# Nanobody designs against an Alkalispirochaeta class II aldolase/adducin N-terminal domain-containing protein

Target sequence: MLLVMNMEGDVLEGEGRPSTEYKLHREVYRRRSDITAVIHAHPPKAVAFTIAGRRLDTGLLPECVVTLGNVPVAPYALPGTEALPRSMTELICLSDVVLLARHGSVTAGTSLGEAFKKLEKLEQCAQIQLYAEALGGPKPFSSREIADLEGLRGHYGVNSRTMSFGEA

Starting nanobody, numbered sequentially along the chain: QVQLQESGGGLVQPGGSLRLSCAASGSISSFYFMGWYRQAPGKQRELVAAITEGYPNAYADSVKGRFTISRDNAKNTVYLQMNSLKPEDTAVYYCTAVSAEDGEEYWGQGTQVTVSS

This is the structural model for those sequences.
Amino acid sequence: MLLVMNMEGDVLEGEGRPSTEYKLHREVYRRRSDITAVIHAHPPKAVAFTIAGRRLDTGLLPECVVTLGNVPVAPYALPGTEALPRSMTELICLSDVVLLARHGSVTAGTSLGEAFKKLEKLEQCAQIQLYAEALGGPKPFSSREIADLEGLRGHYGVNSRTMSFGEA
Amino acid sequence: QVQLQESGGGLVQPGGSLRLSCAASGSISSFYFMGWYRQAPGKQRELVAAITEGYPNAYADSVKGRFTISRDNAKNTVYLQMNSLKPEDTAVYYCTAVSAEDGEEYWGQGTQVTVSS
């Protein structure tokens, strides 16, 4: 029987849920007081980039630049251990969306719908990049085009925390 | 075991500058994340600046353009150059680092920065 503190015990969604997913959700809520929904998933196309050593480039699509930003990848950590939530602790402070190398993703939002939409966009961006690679490779936006898109986030009502793409 | 030691805090007048240093010592010498947090009395701790290996440096909006984070990998030291300081920057500043070797997060004990005339 776990001796559960009020905060940790009160956030369990399912009774007797002993998964790594719980620890990932708890770590996000501990670090991000503005977040009320967290999804951990295993999007195969996005995860494939972390296995192949290839960068998933969310800067290829306007919607992904605006919604996801530059998506960080937490280094590999042994699943089922405390190392896994700790591997993403600082990254989730910088970005609502984090990939976990060779494992999955974490998306955060102010509603479950918002967090799910970010997950859908993440996998969609990965899928489109795979298609673009098969068609001869993607042609990225210029640095100015990326900066213009990043500057539009407020106009689209996007309040997501994102990492920038920096200057090319 | 890793220990983080902050230095460079103190009292400075508005408009002044300070440079914070955070030296990492111990058996672990590789960090994929190094950053600075601050906490003012009665407020939540907030990220100020961060270096994540392979990504552009990150800054809080309130310090962007005034603060610069940098690192010296040979010394396992991260710096925070703070220019054009304002009374609102008054806080205890904490260094943190995450090891690439074991995934553990380490924190310093903090250094006080006070901006007052």
């Amino acid at each position: 029987m776990l001796l559960v503190m009020n905060m940790e015990g009160d956030v369990l969604e399912g009774e007797g849920r002993p998964s790594t997913e719980y620890k990932l959700h708890r770590e996000v809520y501990r670090r991000r007081s503005d977040i009320t929904a967290v999804i951990h998933a295993h999007p195969p196309k996005a995860v494939a980039f972390t296995i192949a050593g290839r960068r998933l480039d969310t800067g290829l699509l306007p919607e992904c630049v605006v919604t996801l930003g530059n998506v960080p990848v937490a280094p590999y950590a042994l699943p089922g251990t405390e190392a896994l939530p700790r591997s993403m602790t600082e990254l989730i402070c910088l970005s609502d969306v984090v990939l976990l190398a060779r494992h999955g993703s974490v998306t955060a939002g102010t509603s479950l719908g918002e967090a799910f939409k970010k997950l859908e966009k993440l996998e969609q961006c990965a899928q489109i990049q795979l298609y673009a690679e098969a068609l001869g490779g993607p042609k990225p936006f210029s640095s100015r085009e990326i900066a213009d898109l990043e500057g539009l986030r407020g106009h689209y009502g996007v309040n997501s925390r994102t990492m920038s793409f920096g200057e090319a | 075991q890793v220990q983080l030691q902050e230095s460079g805090g103190g009292l400075v007048q508005p408009g002044g500058s300070l440079r914070l240093s955070c030296a990492a010592s111990g058996s672990i010498s590789s960090f994929y994340f190094m950053g600075w947090y601050r906490q003012a009395p009665g407020k939540q701790r907030e990220l100020v600046a961060a270096i994540t290996e392979g990504y552009p440096n990150a800054y809080a909006d309130s310090v962007k353009g005034r603060f610069t984070i940098s690192r010296d990998n040979a010394k396992n030291t991260v710096y925070l150059q703070m220019n054009s300081l304002k009374p609102e920057d008054t806080a205890v500043y904490y260094c943190t680092a995450v090891s690439a070797e074991d995934g553990e997060e380490y924190w310093g004990q903090g250094t006080q920065v006070t901006v007052s005339s």

All structures and binding outcomes here are computed predictions, and none has been checked by experiment.

## 1. Phe33Tyr

Phe33Tyr, in CDR1 of the nanobody, is predicted to bind much more weakly than its parent, the starting design. The parent's phenylalanine ring lies against Glu90 on a target helix, whereas the mutant cannot be placed reliably on the target. Tyrosine adds only a hydroxyl, so the site may lack room or a hydrogen-bond partner at the ring's tip.

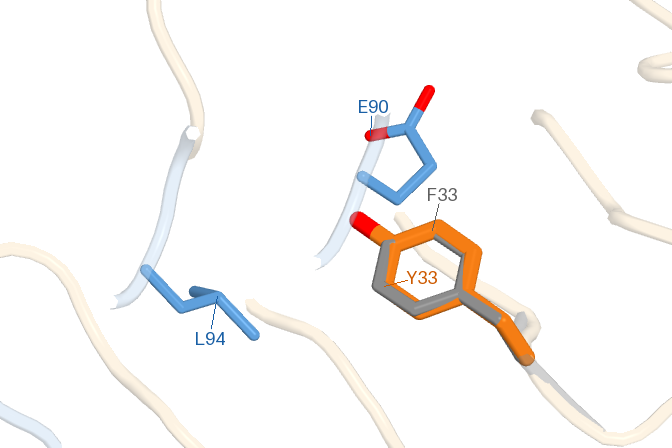
Phe33Tyr laid onto the parent's pose near target Glu90 and Leu94, with the old side chain in gray, the new one in orange and target residues in blue. Dashes in these pictures mark polar contacts in a single prediction; the discussion ignores those that don't recur across predictions.

## 2. Tyr32Ser

Tyr32Ser, also in CDR1, is predicted to diminish binding sharply. In the parent, Tyr32 rests against target Pro75 and Leu91 and hydrogen-bonds to the backbone of target Ser87. The mutant has no dependable binding mode. Serine retains a hydroxyl, but probably cannot carry it far enough or replace the ring's nonpolar surface.

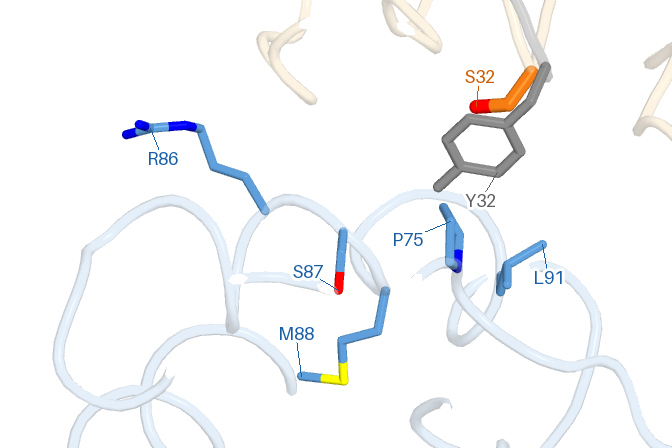
Tyr32Ser superposed on the parent's pose, with target Pro75, Ser87 and Leu91.

## 3. Phe33Asp

Phe33Asp is expected to be a far weaker binder. The ring that met target Glu90 becomes a short carboxylate, and the modelled complex becomes uncertain. Repulsion between the acids could contribute, but the result with neutral tyrosine points more generally to a need for phenylalanine's shape.

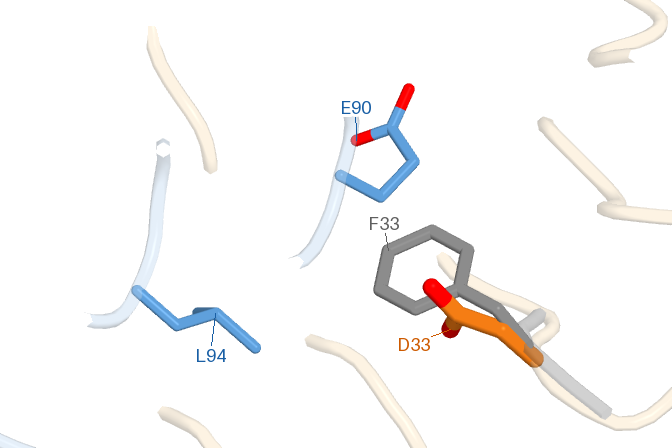
Phe33Asp on the parent's pose, beside target Glu90 and Leu94.

## 4. Ala58Leu

Ala58Leu, in CDR2, is predicted to be highly damaging. The alanine only grazes Leu94 on the target helix. A leucine might seem a natural way to extend that hydrophobic contact, yet no convincing complex emerges. The space may be too tight for it.

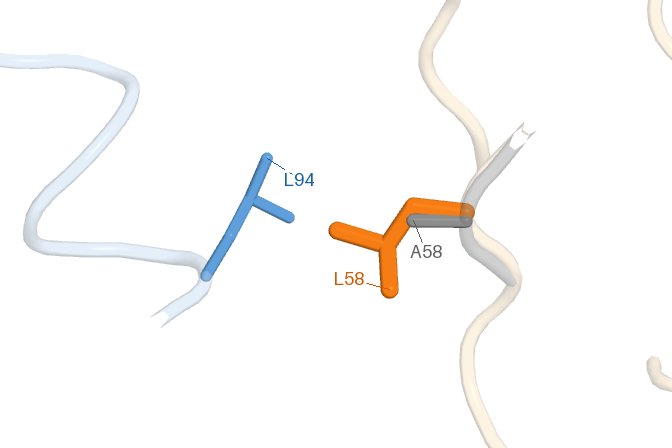
Ala58Leu overlaid on the parent's pose, next to target Leu94.

## 5. Ala100Glu

Ala100Glu, in CDR3, is predicted to boost binding, and this design becomes the parent. Neither the alanine nor the glutamate keeps a consistent contact with the target here, so the contacts leave the gain unexplained. An effect on loop shape or longer-range electrostatics is possible.

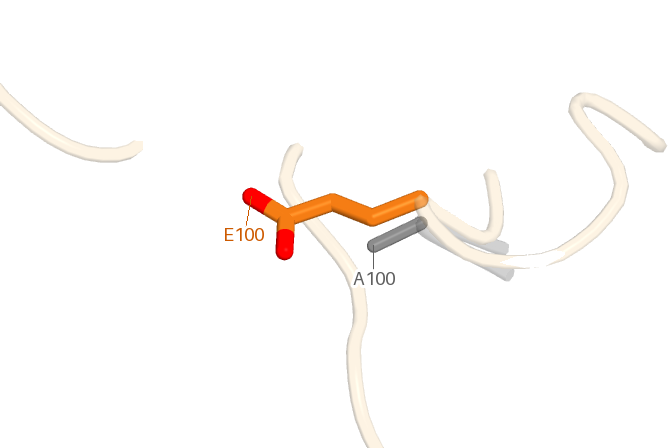
Ala100Glu, with no target residue near enough to be drawn.

## 6. Phe33Leu

With Phe33Leu, the nanobody is predicted to bind far more weakly than the Glu100 parent. The ring against target Glu90 gives way to a branched aliphatic group, and the binder's placement is no longer reliable. Hydrophobicity alone seems insufficient, and the flat ring itself is probably what fits.

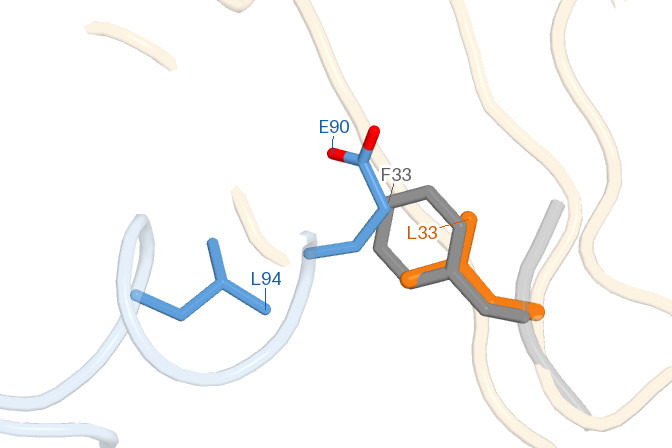
Phe33Leu laid onto the parent's pose, with target Glu90 and Leu94.

## 7. Phe33Arg/Pro56Leu

Phe33Arg/Pro56Leu is predicted to diminish binding greatly. In the parent, Phe33 meets target Glu90, while Pro56 in CDR2 sits against Phe165 and Gly166 in a target loop. Arginine could in principle pair with Glu90, but the design yields no trustworthy complex. The other Phe33 substitutions suggest that losing the ring could be enough, leaving the effect of Pro56Leu unknown.

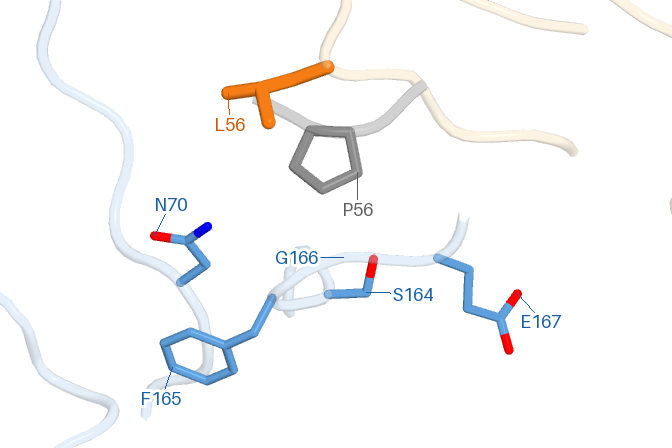
The Pro56Leu mutation on the parent's pose, near target Asn70, Phe165 and Gly166.

## 8. Tyr32Arg

Tyr32Arg is expected to be a much weaker binder. It gives up the tyrosine's contacts with target Pro75, Leu91 and the Ser87 backbone, and no well-defined arrangement replaces them. Arginine has the length that serine lacks and can donate hydrogen bonds, which suggests that this partly nonpolar site also needs the rigid ring.

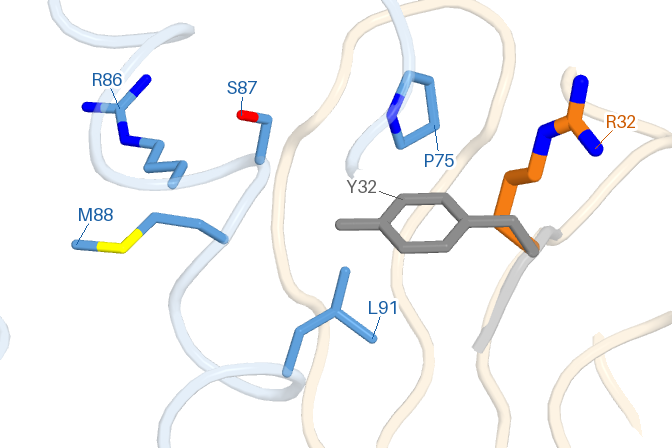
Tyr32Arg superposed on the parent's pose, among target Pro75, Ser87 and Leu91.

## 9. Glu105Lys

Glu105Lys, in CDR3, is predicted to bind more weakly. The parent's glutamate forms a salt bridge with target Arg31 while lying against the like-charged target Glu90. Lysine reverses this arrangement, pairing with Glu90 but bringing positive charge close to Arg31.

The backbone of binder Asp102 gains a hydrogen bond to target Arg86, while framework Tyr37 loses its packing against Glu90. Pairing with Glu90 apparently does not repay the disturbance around it, and Glu105 stays.

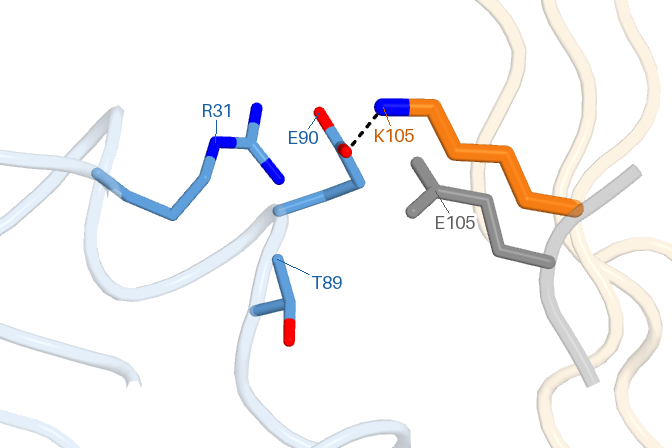
Glu105Lys with target Arg31, Thr89 and Glu90.

## 10. Gly54Ala

Adding a methyl group in CDR2 through Gly54Ala is predicted to be severely damaging. The glycine's backbone hydrogen-bonds to Arg55 in a target loop, and with alanine the docking becomes unreliable. The loop may need a backbone conformation that favors glycine, or may approach too closely to admit a side chain.

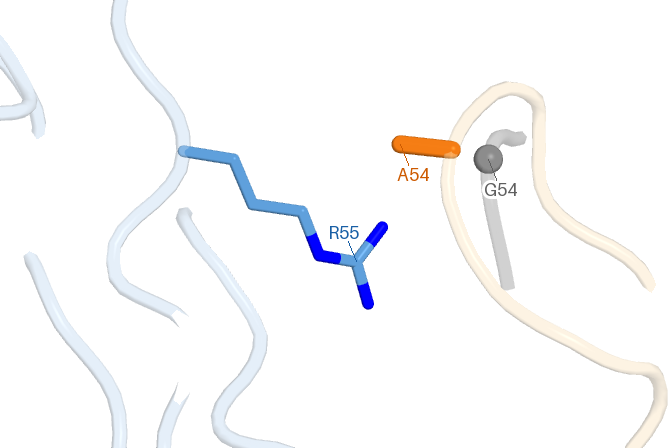
Gly54Ala beside target Arg55.

## 11. Asn57Pro/Gly103Ile

Asn57Pro/Gly103Ile is predicted to bind much more tightly, and both mutations pass into the new parent. Position 57, in CDR2, has no persistent target contact before or after. In CDR3, Gly103 only brushed target Arg86 and Ser87, whereas Ile103 nestles against target Pro75, Ala83, Arg86 and Ser87, and its backbone hydrogen-bonds to Arg86. Binder Tyr32 also gains packing against Ser87, and binder Thr52 against target Leu91.

Filling the space between the target's loop and helix is a plausible source of the gain. Proline might also stiffen CDR2, however, and neither mutation is tested alone.

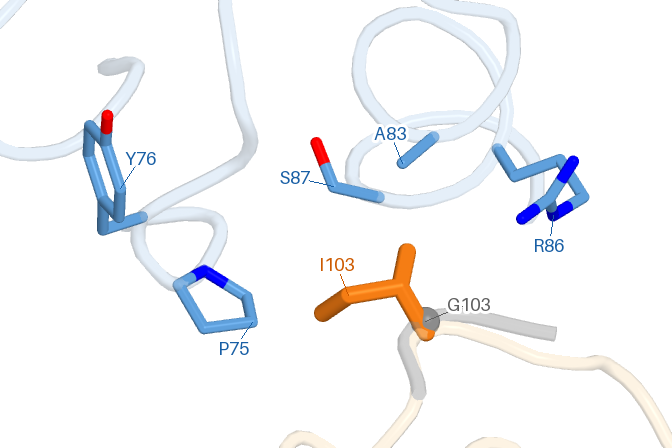
The Gly103Ile mutation among target Pro75, Ala83, Arg86 and Ser87.

## 12. Ala50Ile

Ala50Ile, in CDR2, is expected to make a far weaker binder than the new parent. Alanine already sits against target Leu94, and the isoleucine design finds no credible fit. As at position 58, a larger hydrophobic side chain probably crowds this part of the helix.

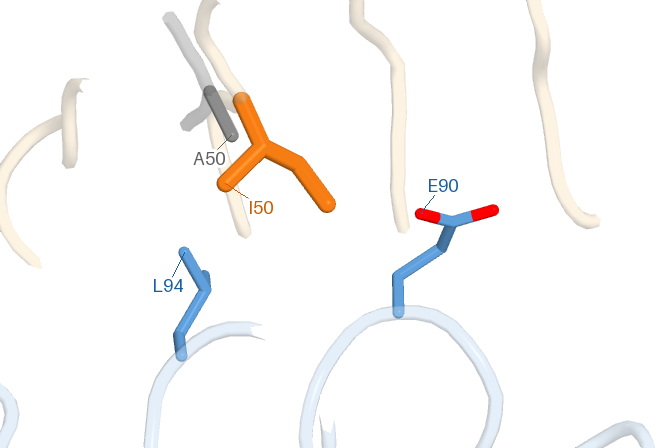
Ala50Ile facing target Glu90 and Leu94.

## 13. Tyr32Asp/Asp102Glu

Tyr32Asp/Asp102Glu is predicted to diminish binding severely. The parent's Tyr32 lies against target Pro75, Ser87 and Leu91 and bonds to the Ser87 backbone, while Asp102 in CDR3 makes only glancing contact with target Arg86. The mutant's position on the target is uncertain. Given the earlier results at position 32, removing the tyrosine is the likelier cause, though the contribution of Asp102Glu cannot be separated.

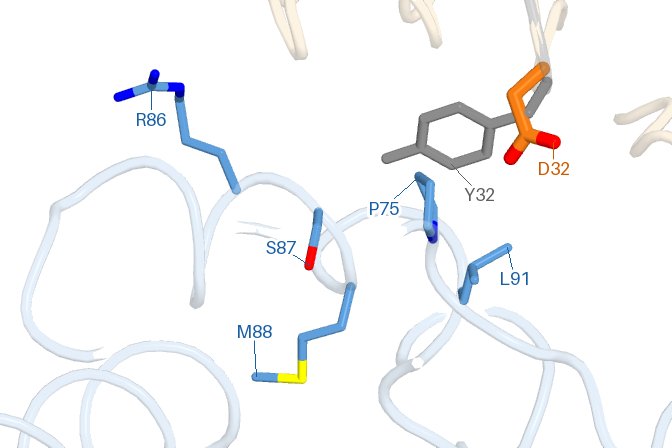
The Tyr32Asp mutation laid onto the parent's pose, with target Pro75, Ser87 and Leu91.

## 14. Ile103Arg

Ile103Arg is predicted to bind far more weakly. Arginine keeps the backbone hydrogen bond to target Arg86, still touches target Ala83 and Ser87, and adds a hydrogen bond to the backbone of target Tyr76. Binder Glu104 also gains packing against Arg86. However, the isoleucine's packing against target Pro75 and Arg86 is gone. A flexible, charged chain seems a poor substitute for a compact nonpolar one here, especially beside the positive Arg86.

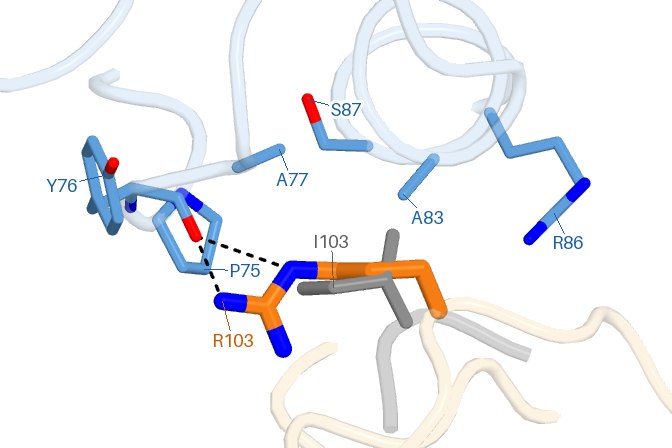
Ile103Arg with target Pro75, Tyr76, Ala83, Arg86 and Ser87.

## 15. Ile103Trp

Ile103Trp is predicted to be very damaging. Tryptophan preserves the isoleucine's contacts and reaches target Ala77 as well. Elsewhere in CDR3, though, Glu100 loses the contact it has with target Pro75 in this parent, and Glu105 no longer lies against target Glu90. The bulky ring may displace the rest of the loop. Together with arginine, it suggests that the site suits a medium-sized side chain.

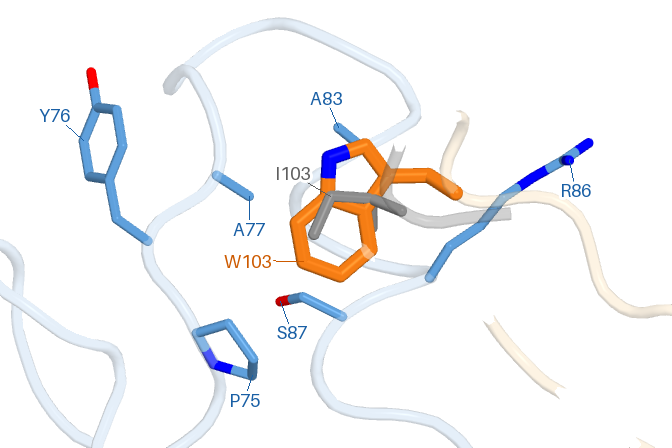
Ile103Trp with target Pro75, Ala77, Ala83, Arg86 and Ser87.

## 16. Tyr32Val

Tyr32Val is expected to be a much weaker binder. Valine still reaches target Pro75, but loses the tyrosine's packing against target Ser87 and Leu91 and its hydrogen bond to the Ser87 backbone. Binder Glu100 also comes away from Pro75. Consistent with the other substitutions here, the site appears to need both an aromatic surface and a well-placed hydrogen-bond donor.

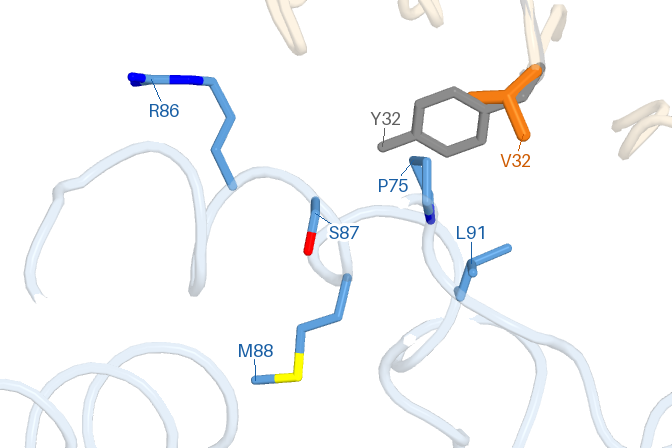
Tyr32Val near target Pro75, Ser87 and Leu91.

## 17. Val98Ile

Val98Ile, in CDR3, is predicted to be advantageous and is carried forward as the new parent. Valine only just reaches target Glu90, while isoleucine makes full contact with it. The extra carbon probably closes a small gap while preserving the branched shape. The predicted gain comes even though framework Leu47 loses contact with target Leu94.

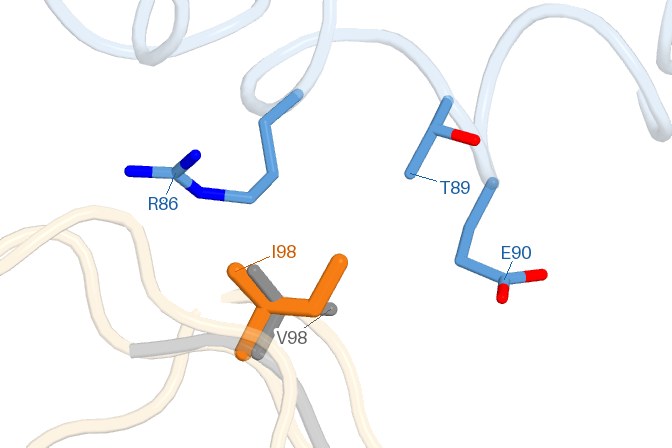
Val98Ile beside target Arg86, Thr89 and Glu90.

## 18. Tyr55Ala

Tyr55Ala, in CDR2, is predicted to bind much more weakly. The parent's tyrosine lies among target loop residues Arg55, Asn70, Val71, Pro72 and Met163, hydrogen-bonding to Arg55 and the Val71 backbone. With alanine, no reliable complex is predicted. A methyl group can supply neither the broad surface nor the polar tip, so the tyrosine probably anchors this side of the interface.

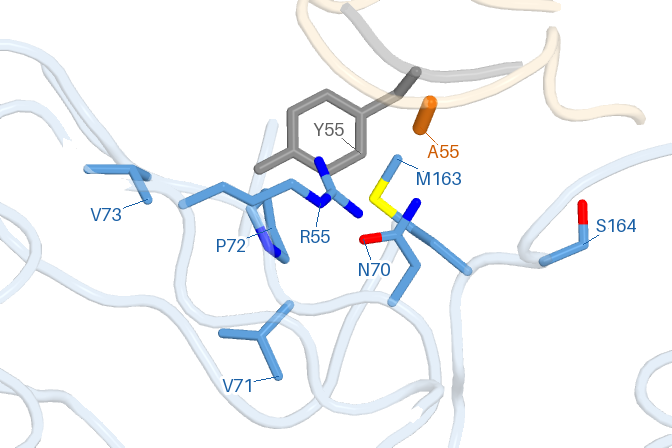
Tyr55Ala with target Arg55, Asn70, Val71, Pro72 and Met163.

## The final design

The best design overall is design 17, which carries Asn57Pro/Val98Ile/Ala100Glu/Gly103Ile. It is predicted to bind much more tightly than the starting nanobody, and its interface is modelled with confidence.

Final sequence: QVQLQESGGGLVQPGGSLRLSCAASGSISSFYFMGWYRQAPGKQRELVAAITEGYPPAYADSVKGRFTISRDNAKNTVYLQMNSLKPEDTAVYYCTAISEEDIEEYWGQGTQVTVSS

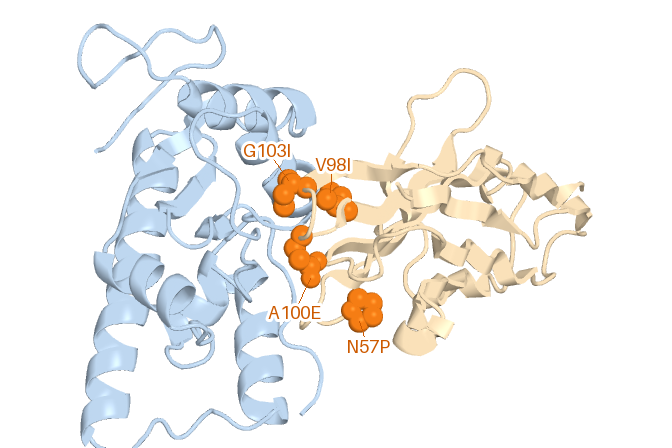
The final complex, with the target in pale blue, the binder in pale orange and the side chains that differ from the start as orange spheres.

## What the predictions favor against this target

The predictions favor keeping the binder's aromatic residues. Tyr32 lies against target Pro75 and bonds to the Ser87 backbone, Phe33 meets target Glu90, and Tyr55 fits among the target loops around Arg55 and Pro72. Every replacement tried at these positions is predicted to be very damaging, even tyrosine for phenylalanine. Framework Tyr37, never mutated, adds hydrogen bonds to target Arg31 and Glu90.

In CDR3, they favor moderately sized, branched hydrophobic side chains: Ile98 against target Glu90, and Ile103 between target Pro75 and the helix bearing Ala83, Arg86 and Ser87. Arginine and tryptophan are best avoided at 103, despite the new contacts they make. Glutamate is preferred to alanine at 100 and to lysine at 105, although the Glu105 salt bridge to target Arg31 is not seen in the final model. The untested Glu104 pairs with target Arg86.

In CDR2, the predictions favor staying small, with alanine at 50 and 58 near target Leu94 and glycine at 54 beside target Arg55. Pro56 and Pro57 are reasonable to retain, though neither has been assessed alone. Bulk added at the small CDR2 positions, and charges placed to pair with target Glu90, are predicted to diminish binding in every design that tries them.